# Mutating an antibody Fv against a YHS domain-containing protein

The target was a YHS domain-containing protein from Alphaproteobacteria.

Target sequence: MKLYVLITALLGLTLFTPSYAAADEKPIYTSWRNNIAVGGYDTVSFFVGTPQLGKSEFSAQYKGATWHFQTEANRDLFLANPTAFAPQYGGYCAWAIARGKLAKGSPKHWYVENGRLYLNFNDRIRDRWLADKESFIEMADERWPDILE

Starting Fv, numbered sequentially along each chain: VH: EVQLQESGPSLVKPSQTLSLTCSVTGDSVSSNRGSWIRKFPGNKLEYMGYINYNGSTSYHPSLKSRISITRDTSKNQHYLQLSSVTTEDTATYYCANKKDRYWGEGTLVTVSA VL: DIVLTQSPATLSVTPGDSVSLSCRASQSVSNFLHWYQQKSHESPRLLIKYASESISGIPSRFSGSGSGTDFTLSINSVETEDFGMYFCQQRYDIGKTFGGGTKLEIK

Predicted complex (target, then binder):
Amino acid sequence: MKLYVLITALLGLTLFTPSYAAADEKPIYTSWRNNIAVGGYDTVSFFVGTPQLGKSEFSAQYKGATWHFQTEANRDLFLANPTAFAPQYGGYCAWAIARGKLAKGSPKHWYVENGRLYLNFNDRIRDRWLADKESFIEMADERWPDILE
Amino acid sequence: EVQLQESGPSLVKPSQTLSLTCSVTGDSVSSNRGSWIRKFPGNKLEYMGYINYNGSTSYHPSLKSRISITRDTSKNQHYLQLSSVTTEDTATYYCANKKDRYWGEGTLVTVSA
Amino acid sequence: DIVLTQSPATLSVTPGDSVSLSCRASQSVSNFLHWYQQKSHESPRLLIKYASESISGIPSRFSGSGSGTDFTLSINSVETEDFGMYFCQQRYDIGKTFGGGTKLEIK
Repeated sequence: MKLYVLITALLGLTLFTPSYAAADEKPIYTSWRNNIAVGGYDTVSFFVGTPQLGKSEFSAQYKGATWHFQTEANRDLFLANPTAFAPQYGGYCAWAIARGKLAKGSPKHWYVENGRLYLNFNDRIRDRWLADKESFIEMADERWPDILE
Repeated sequence: EVQLQESGPSLVKPSQTLSLTCSVTGDSVSSNRGSWIRKFPGNKLEYMGYINYNGSTSYHPSLKSRISITRDTSKNQHYLQLSSVTTEDTATYYCANKKDRYWGEGTLVTVSA
Repeated sequence: DIVLTQSPATLSVTPGDSVSLSCRASQSVSNFLHWYQQKSHESPRLLIKYASESISGIPSRFSGSGSGTDFTLSINSVETEDFGMYFCQQRYDIGKTFGGGTKLEIK
């Protein structure tokens, strides 16, 4: 059993991670129940069009959250360039960010364009966002990441 | 304290590419938006575009075919390239960061034969 | 393109006067409207963001109001250092257009 290693990794994360003290809100959306990004989905898998749940055995730490991957290869791709695969706006709802609010982004309501992954709260919000996405992206880019303060 | 300084040629011939450098101190180009704005004779300001903290770019639609904004994070600089210039591109060029919170001093570029 | 119309084009005042500068957008820009000051031989300086949000280091006599299409920059008790050009800018769409400016000058 690697319980000591797991506890050490959690303590090591809190001791050795870069400080995000300038932000009052988490830079990566995670549910109140756990600290797992994107609902445990493999964020690399969105870019090949087949979103898939990751496995805890293939995990990484990034910006204070735990990220799961379906394969070691996908984890290694993410670690080599996290900004290429992480969702925009920390995985918060893209429509909400544009309107100045933080809300859950769901991996089930995703969209990828121009190498960028976006999450929204539900299908209705994603459809509203899609109908005017250039404007909502511009508005959200104006607020992110300052909205976390 | 954040400081920005534009550098590059003050005279460019028509049809050439205008290339300007923005040098930033007191902040990192890799964590902030770098933008370019120009002021024409007659006090008219035009937002040209930006490179965002994540490296993505956004350009004014009228310039999209001729503009490129890039950065070098190791030198803490961002750059403007504007191709196929005409006399209508004569302006004072400013760089700015932190969503235009801080501005450089500006540099006058004249496009003339 | 979203067009911003600033009025008046020139405003002549005596130090101590309180003034209001208008900016009108051709379509709604929500609260995505910033105000800048540019004095002679200086770069633009951000005064107000998101229509009404203050900026650290800017005197409290500057305030902004409005949303949608109609916006106002107010200066309570103009000081001699306030004379110069004032520009509004919409940041709602990719064009990020500026208004034509209002010149604030000494009467």

All structures and binding effects described here were predicted by computation, not measured.

## Heavy-chain Tyr53→Trp/Asn54→Ala and light-chain Tyr50→Asp

This design came out far behind the starting Fv, the first template, in the prediction. In CDR-H2, heavy-chain Tyr53 had rested against target Trp144 and Asn54 had hydrogen-bonded to target Gln88. Light-chain Tyr50 in CDR-L2 had bonded to the backbone of target Glu142. The mutant could not be placed reliably, so its contacts are unknown, although alanine cannot make a side-chain hydrogen bond and aspartate may be unwelcome beside a glutamate.

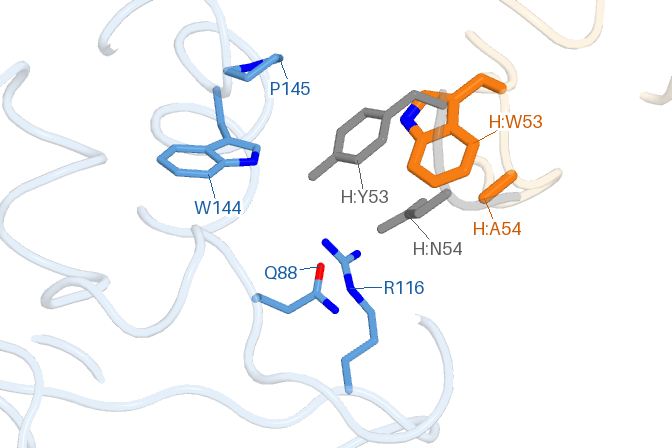
Heavy-chain Tyr53→Trp/Asn54→Ala, with old side chains in gray, new ones in orange and target Gln88, Arg116, Trp144 and Pro145 in blue. The close-ups each come from a single predicted structure, whose polar contacts are dashed; the text follows the consensus of the predictions, so the two can differ.

## Light-chain Phe32→Trp/Ile94→Leu

The pair was computed to be unfavorable. Phe32 in CDR-L1 had lain against Met139, Glu142 and Arg143 on a target helix, while Ile94 in CDR-L3 only grazed target Glu138. Tryptophan may have been too bulky, but no trustworthy complex emerged to show which mutation was responsible.

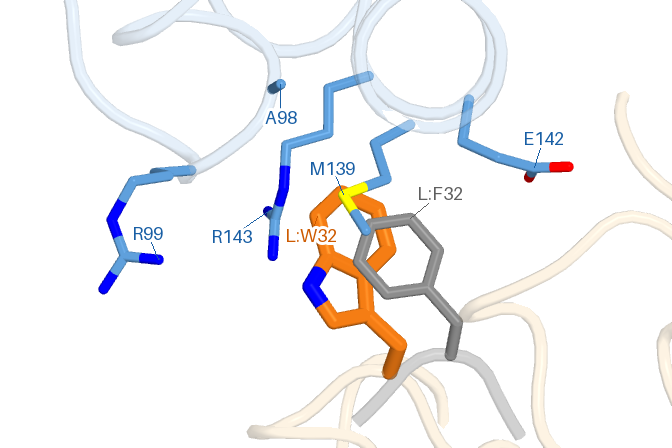
Light-chain Phe32→Trp with target Ala98, Met139, Glu142 and Arg143.

## Heavy-chain Tyr50→Pro/Lys99→Leu and light-chain Tyr50→His

The prediction put this design behind the template. Heavy-chain Lys99 in CDR-H3 had formed a salt bridge with target Asp146 and hydrogen bonds to the backbone of target Asp141, Glu142 and Trp144. Leucine, which has no polar tip, merely leaned on Glu142 and Asp146.

Heavy-chain Pro50 gave up the tyrosine's bond to target Glu138, and light-chain His50 lost the one to the Glu142 backbone. The Fv shifted and found other contacts, including a bond from heavy-chain Tyr53 to target Gln88, but these apparently did not compensate.

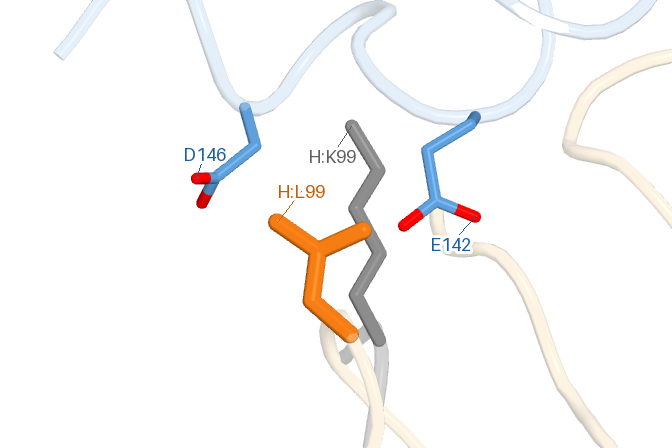
Heavy-chain Lys99→Leu with target Glu142 and Asp146, the old binder laid onto the new pose.

## Heavy-chain Arg33→Thr/Lys99→Tyr and light-chain Lys96→Asn

Together these were computed to be strongly unfavorable, and the binding mode became uncertain. Heavy-chain Arg33 in CDR-H1 had paired with target Glu142 and bonded to the Asp141 backbone, heavy-chain Lys99 had paired with target Asp146, and light-chain Lys96 in CDR-L3 had bridged target Glu138 and Glu142. Removing so much positive charge opposite an acidic helix probably explains the drop.

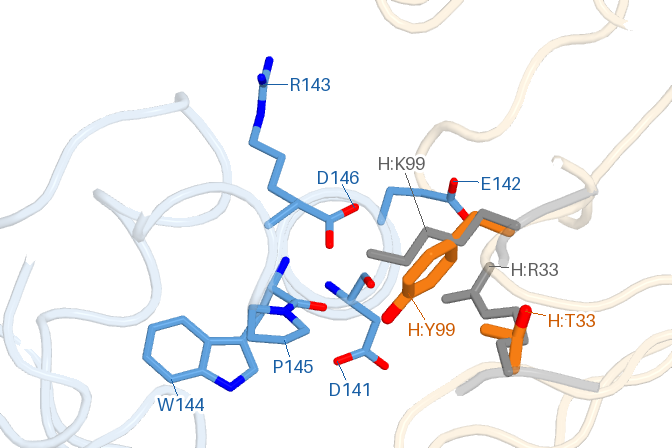
Heavy-chain Arg33→Thr/Lys99→Tyr with target Asp141 through Asp146, the variant laid onto the earlier design's pose.

## Light-chain Phe32→Ala

This mutation was computed to be roughly neutral, and the template stayed as it was. Alanine lost the ring's contacts with target Met139, Glu142 and Arg143, while light-chain Tyr92 gained a hydrogen bond to target Asp132 and contact with Ser135. Either those gains offset the loss, or the phenyl ring had contributed little.

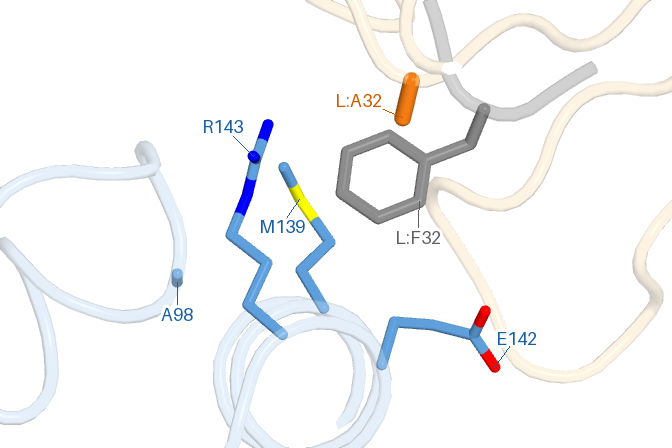
Light-chain Phe32→Ala with target Ala98, Met139, Glu142 and Arg143.

## Light-chain Arg91→Tyr/Lys96→Ser

This design fell far behind in the prediction and could not be positioned with confidence. Both CDR-L3 residues had formed salt bridges with target Glu142, and Lys96 also reached target Glu138. Tyrosine and serine can donate hydrogen bonds but cannot balance a carboxylate's charge, which again suggests that this patch needs cations.

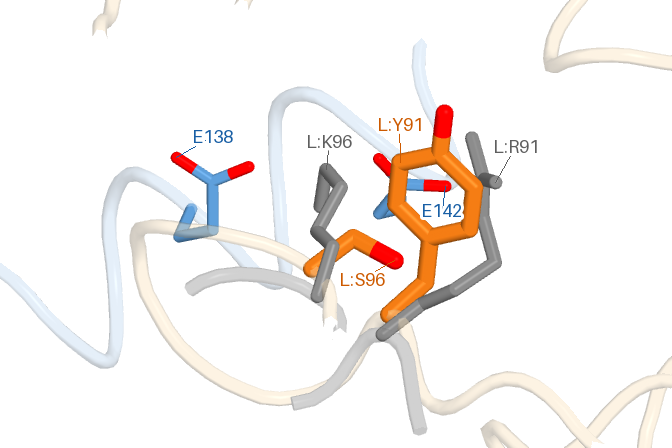
Light-chain Arg91→Tyr/Lys96→Ser with target Glu138 and Glu142, the variant laid onto the earlier design's pose.

## Light-chain Tyr92→Val

Valine came out ahead in the prediction, and this design became the template. Both the old and new CDR-L3 side chains sat against target Met139, so the contacts do not explain the gain. Nonpolar contact with the methionine evidently did not require an aromatic ring.

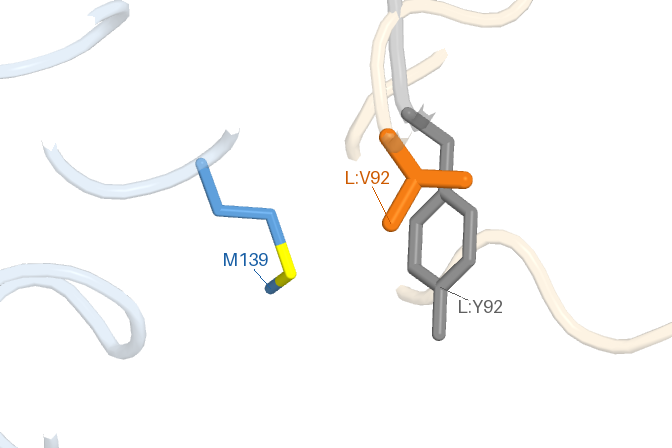
Light-chain Tyr92→Val with target Met139.

## Heavy-chain Tyr53→Leu and light-chain Phe32→Tyr

The combination was computed to be favorable, and both mutations were carried forward. Light-chain Tyr32 kept the ring contacts with target Met139, Glu142 and Arg143, and added hydrogen bonds to Arg143 and the backbone of Ala98 and Met139. Light-chain Glu53 also gained a salt bridge with target Arg143.

Heavy-chain Leu53, however, lost the tyrosine's packing and hydrogen bond with target Trp144, and heavy-chain Arg33 let go of the target Asp141 backbone. The new hydroxyl was a plausible source of the gain, but this design did not isolate it.

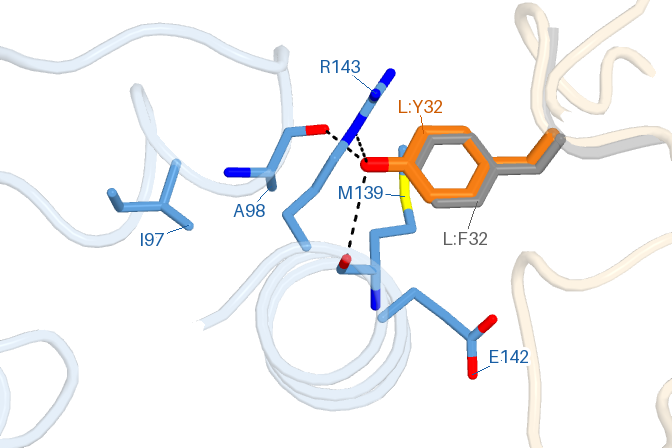
Light-chain Phe32→Tyr with target Ile97, Ala98, Met139, Glu142 and Arg143.

## Light-chain Ile94→Pro

Proline came out about level with the template in the prediction and was not kept. It fitted against target Glu138, which isoleucine had only brushed. Heavy-chain Ser58 gained a bond to that glutamate and heavy-chain Arg33 regained the target Asp141 backbone, but light-chain Glu53 lost its salt bridge with target Arg143. These changes may have cancelled out.

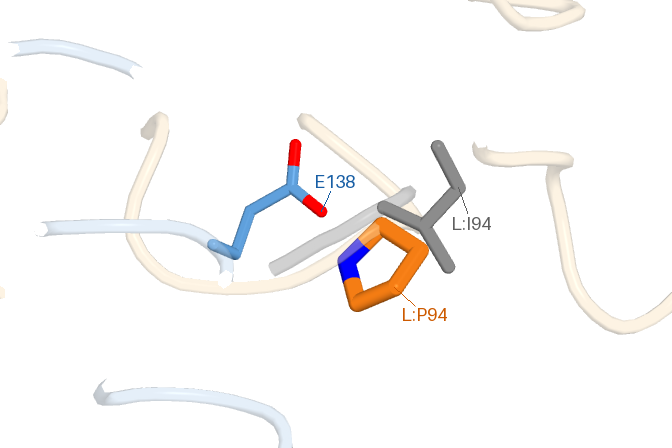
Light-chain Ile94→Pro with target Glu138.

## Heavy-chain Arg33→Tyr

This mutation was computed to be unfavorable. The salt bridge with target Glu142 became a neutral hydrogen bond, and heavy-chain Leu53 picked up contact with target Pro145. Since only one residue changed, this was the cleanest sign that Glu142 prefers a charged partner here to one that is merely polar.

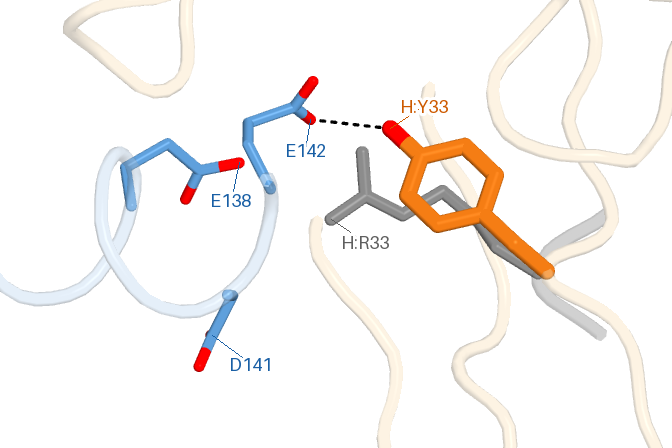
Heavy-chain Arg33→Tyr with target Glu138, Asp141 and Glu142.

## Light-chain Tyr50→Ile/Arg91→Lys

The design trailed the template in the prediction. Light-chain Lys91 preserved the arginine's packing and salt bridge with target Glu142, but Ile50 scarcely reached Glu142 or Arg143, where tyrosine had made a backbone hydrogen bond and a ring contact, respectively.

Heavy-chain Arg33 switched from target Glu142 to Asp141, close to the like charge of target Arg116. Light-chain Lys96 lost its bridge to Glu142, and light-chain Glu53 its bridge to Arg143. Keeping the net charge thus did not keep the modelled network intact, though either mutation could have disturbed it.

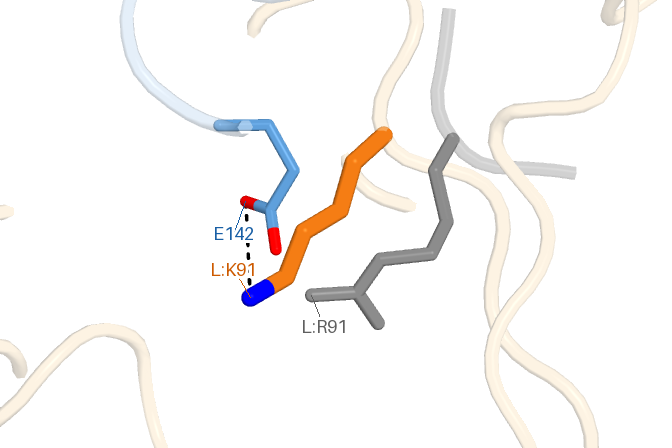
Light-chain Arg91→Lys with target Glu142.

## Heavy-chain Leu53→Tyr/Ser56→Asp and light-chain Val92→Lys

These mutations came out ahead in the prediction and together formed the new template. Restored heavy-chain Tyr53 hydrogen-bonded to target Trp144 and nestled against it and Pro145, where leucine had made no lasting contact. Heavy-chain Asp56 in CDR-H2 replaced an unengaged serine and formed a salt bridge with Arg116 on a target strand.

Light-chain Lys92 kept the contact with target Met139 and extended to Ser135, apparently using its long aliphatic stem, as it made no salt bridge. Heavy-chain Arg33 and Asn54 also recovered their bonds to the target Asp141 backbone and Gln88, respectively. No single mutation can be credited with the gain.

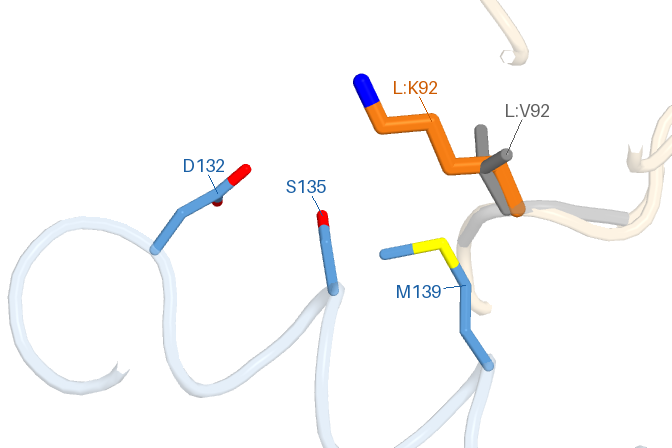
Light-chain Val92→Lys with target Asp132, Ser135 and Met139.

## Heavy-chain Arg33→Leu and light-chain Tyr50→Gly

The computed effect was highly unfavorable. Neither replacement held onto the target, so the arginine's links to Asp141 and Glu142 and the tyrosine's to Glu142 and Arg143 disappeared. Light-chain Lys96 also lost its bridge to target Glu142, and light-chain Tyr32 its bond to the Met139 backbone. Stripping partners from Glu142 probably outweighed the new contacts between heavy-chain Asn54 and target Arg116.

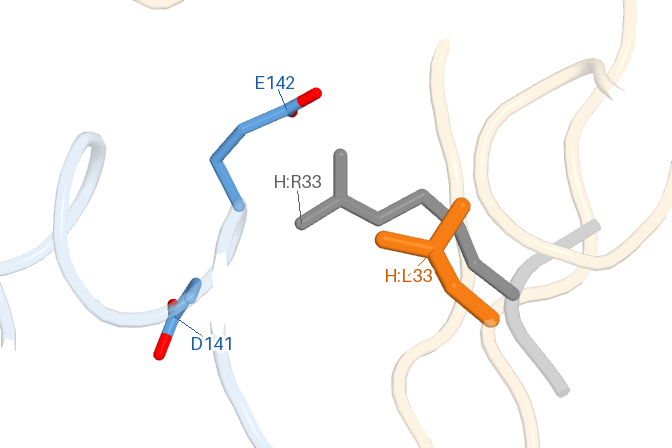
Heavy-chain Arg33→Leu with target Asp141 and Glu142.

## Light-chain Tyr32→Trp/Asp93→Leu

This pair came out far behind in the prediction. Trp32 still covered target Met139, Glu142 and Arg143 but made none of the tyrosine's hydrogen bonds. Leu93 in CDR-L3, like the aspartate before it, only skimmed target Ser135 and Glu138, and light-chain Lys92 slipped off Ser135. The missing hydrogen bonds offer the simplest explanation, although Leu93 may have contributed.

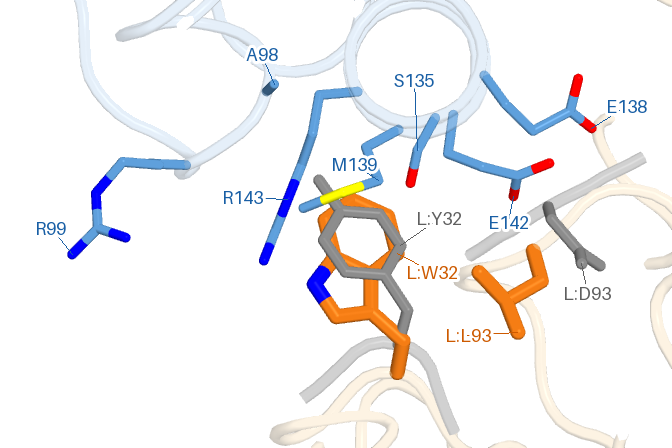
Light-chain Tyr32→Trp/Asp93→Leu with target Ala98, Ser135, Glu138, Met139, Glu142 and Arg143.

## Light-chain Tyr32→Phe

Reverting to phenylalanine was computed to be unfavorable. The ring contacts survived, but the hydrogen bonds to target Ala98, Met139 and Arg143 vanished. Light-chain Lys92 again left target Ser135, while heavy-chain Asn54 engaged target Arg116. This comparison isolated the hydroxyl. Given that alanine had earlier matched phenylalanine, hydrogen bonding seems to matter more here than ring packing alone.

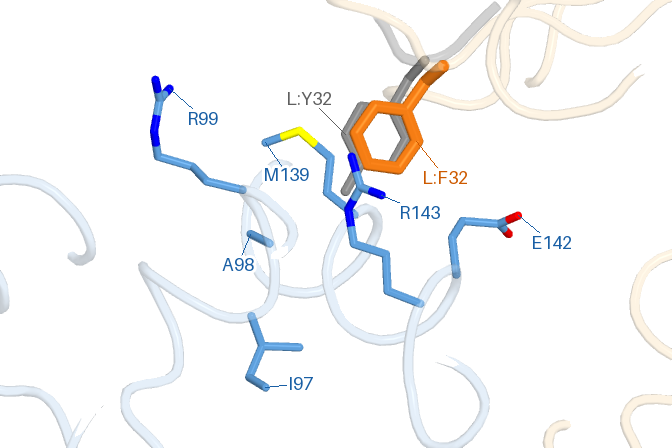
Light-chain Tyr32→Phe with target Ile97, Ala98, Met139, Glu142 and Arg143.

## The best design and what the target wants

The best design differed from the start by heavy-chain Ser56→Asp and light-chain Phe32→Tyr/Tyr92→Lys. It came out far ahead of the starting Fv in the prediction, with a confidently modelled interface.

Final sequence: VH: EVQLQESGPSLVKPSQTLSLTCSVTGDSVSSNRGSWIRKFPGNKLEYMGYINYNGDTSYHPSLKSRISITRDTSKNQHYLQLSSVTTEDTATYYCANKKDRYWGEGTLVTVSA VL: DIVLTQSPATLSVTPGDSVSLSCRASQSVSNYLHWYQQKSHESPRLLIKYASESISGIPSRFSGSGSGTDFTLSINSVETEDFGMYFCQQRKDIGKTFGGGTKLEIK

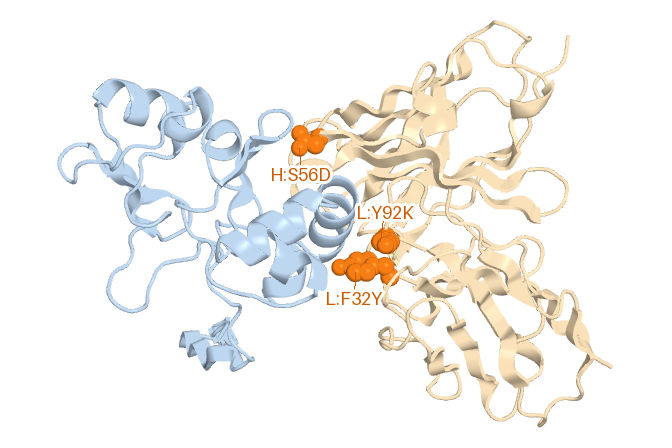
The final complex, with the target in pale blue, the binder in pale orange and side chains that differ from the start as orange spheres.

Above all, the predictions favor positive charge along the target's acidic helix: heavy-chain Arg33 and light-chain Arg91 and Lys96 around Glu142 and Glu138, and heavy-chain Lys99 at Asp146 and the nearby backbone. Every design that neutralized any of these fell behind, though only Arg33 was tested alone.

They also favor tyrosines that both pack and hydrogen-bond, most clearly light-chain Tyr32 by target Ala98, Met139 and Arg143. Support for light-chain Tyr50 at target Glu142, heavy-chain Tyr50 at Glu138 and heavy-chain Tyr53 at Trp144 came only from combined mutations, and Tyr53 was absent from one improved design.

Acidic residues appear to fit opposite the target's arginines, with heavy-chain Asp56 at Arg116 and light-chain Glu53 at Arg143. Light-chain position 92 accepted valine or lysine against target Met139, and position 94 tolerated proline. The changes to avoid, on these predictions, are removing the cations around target Glu142 and trading light-chain Tyr32 for a ring without its hydroxyl.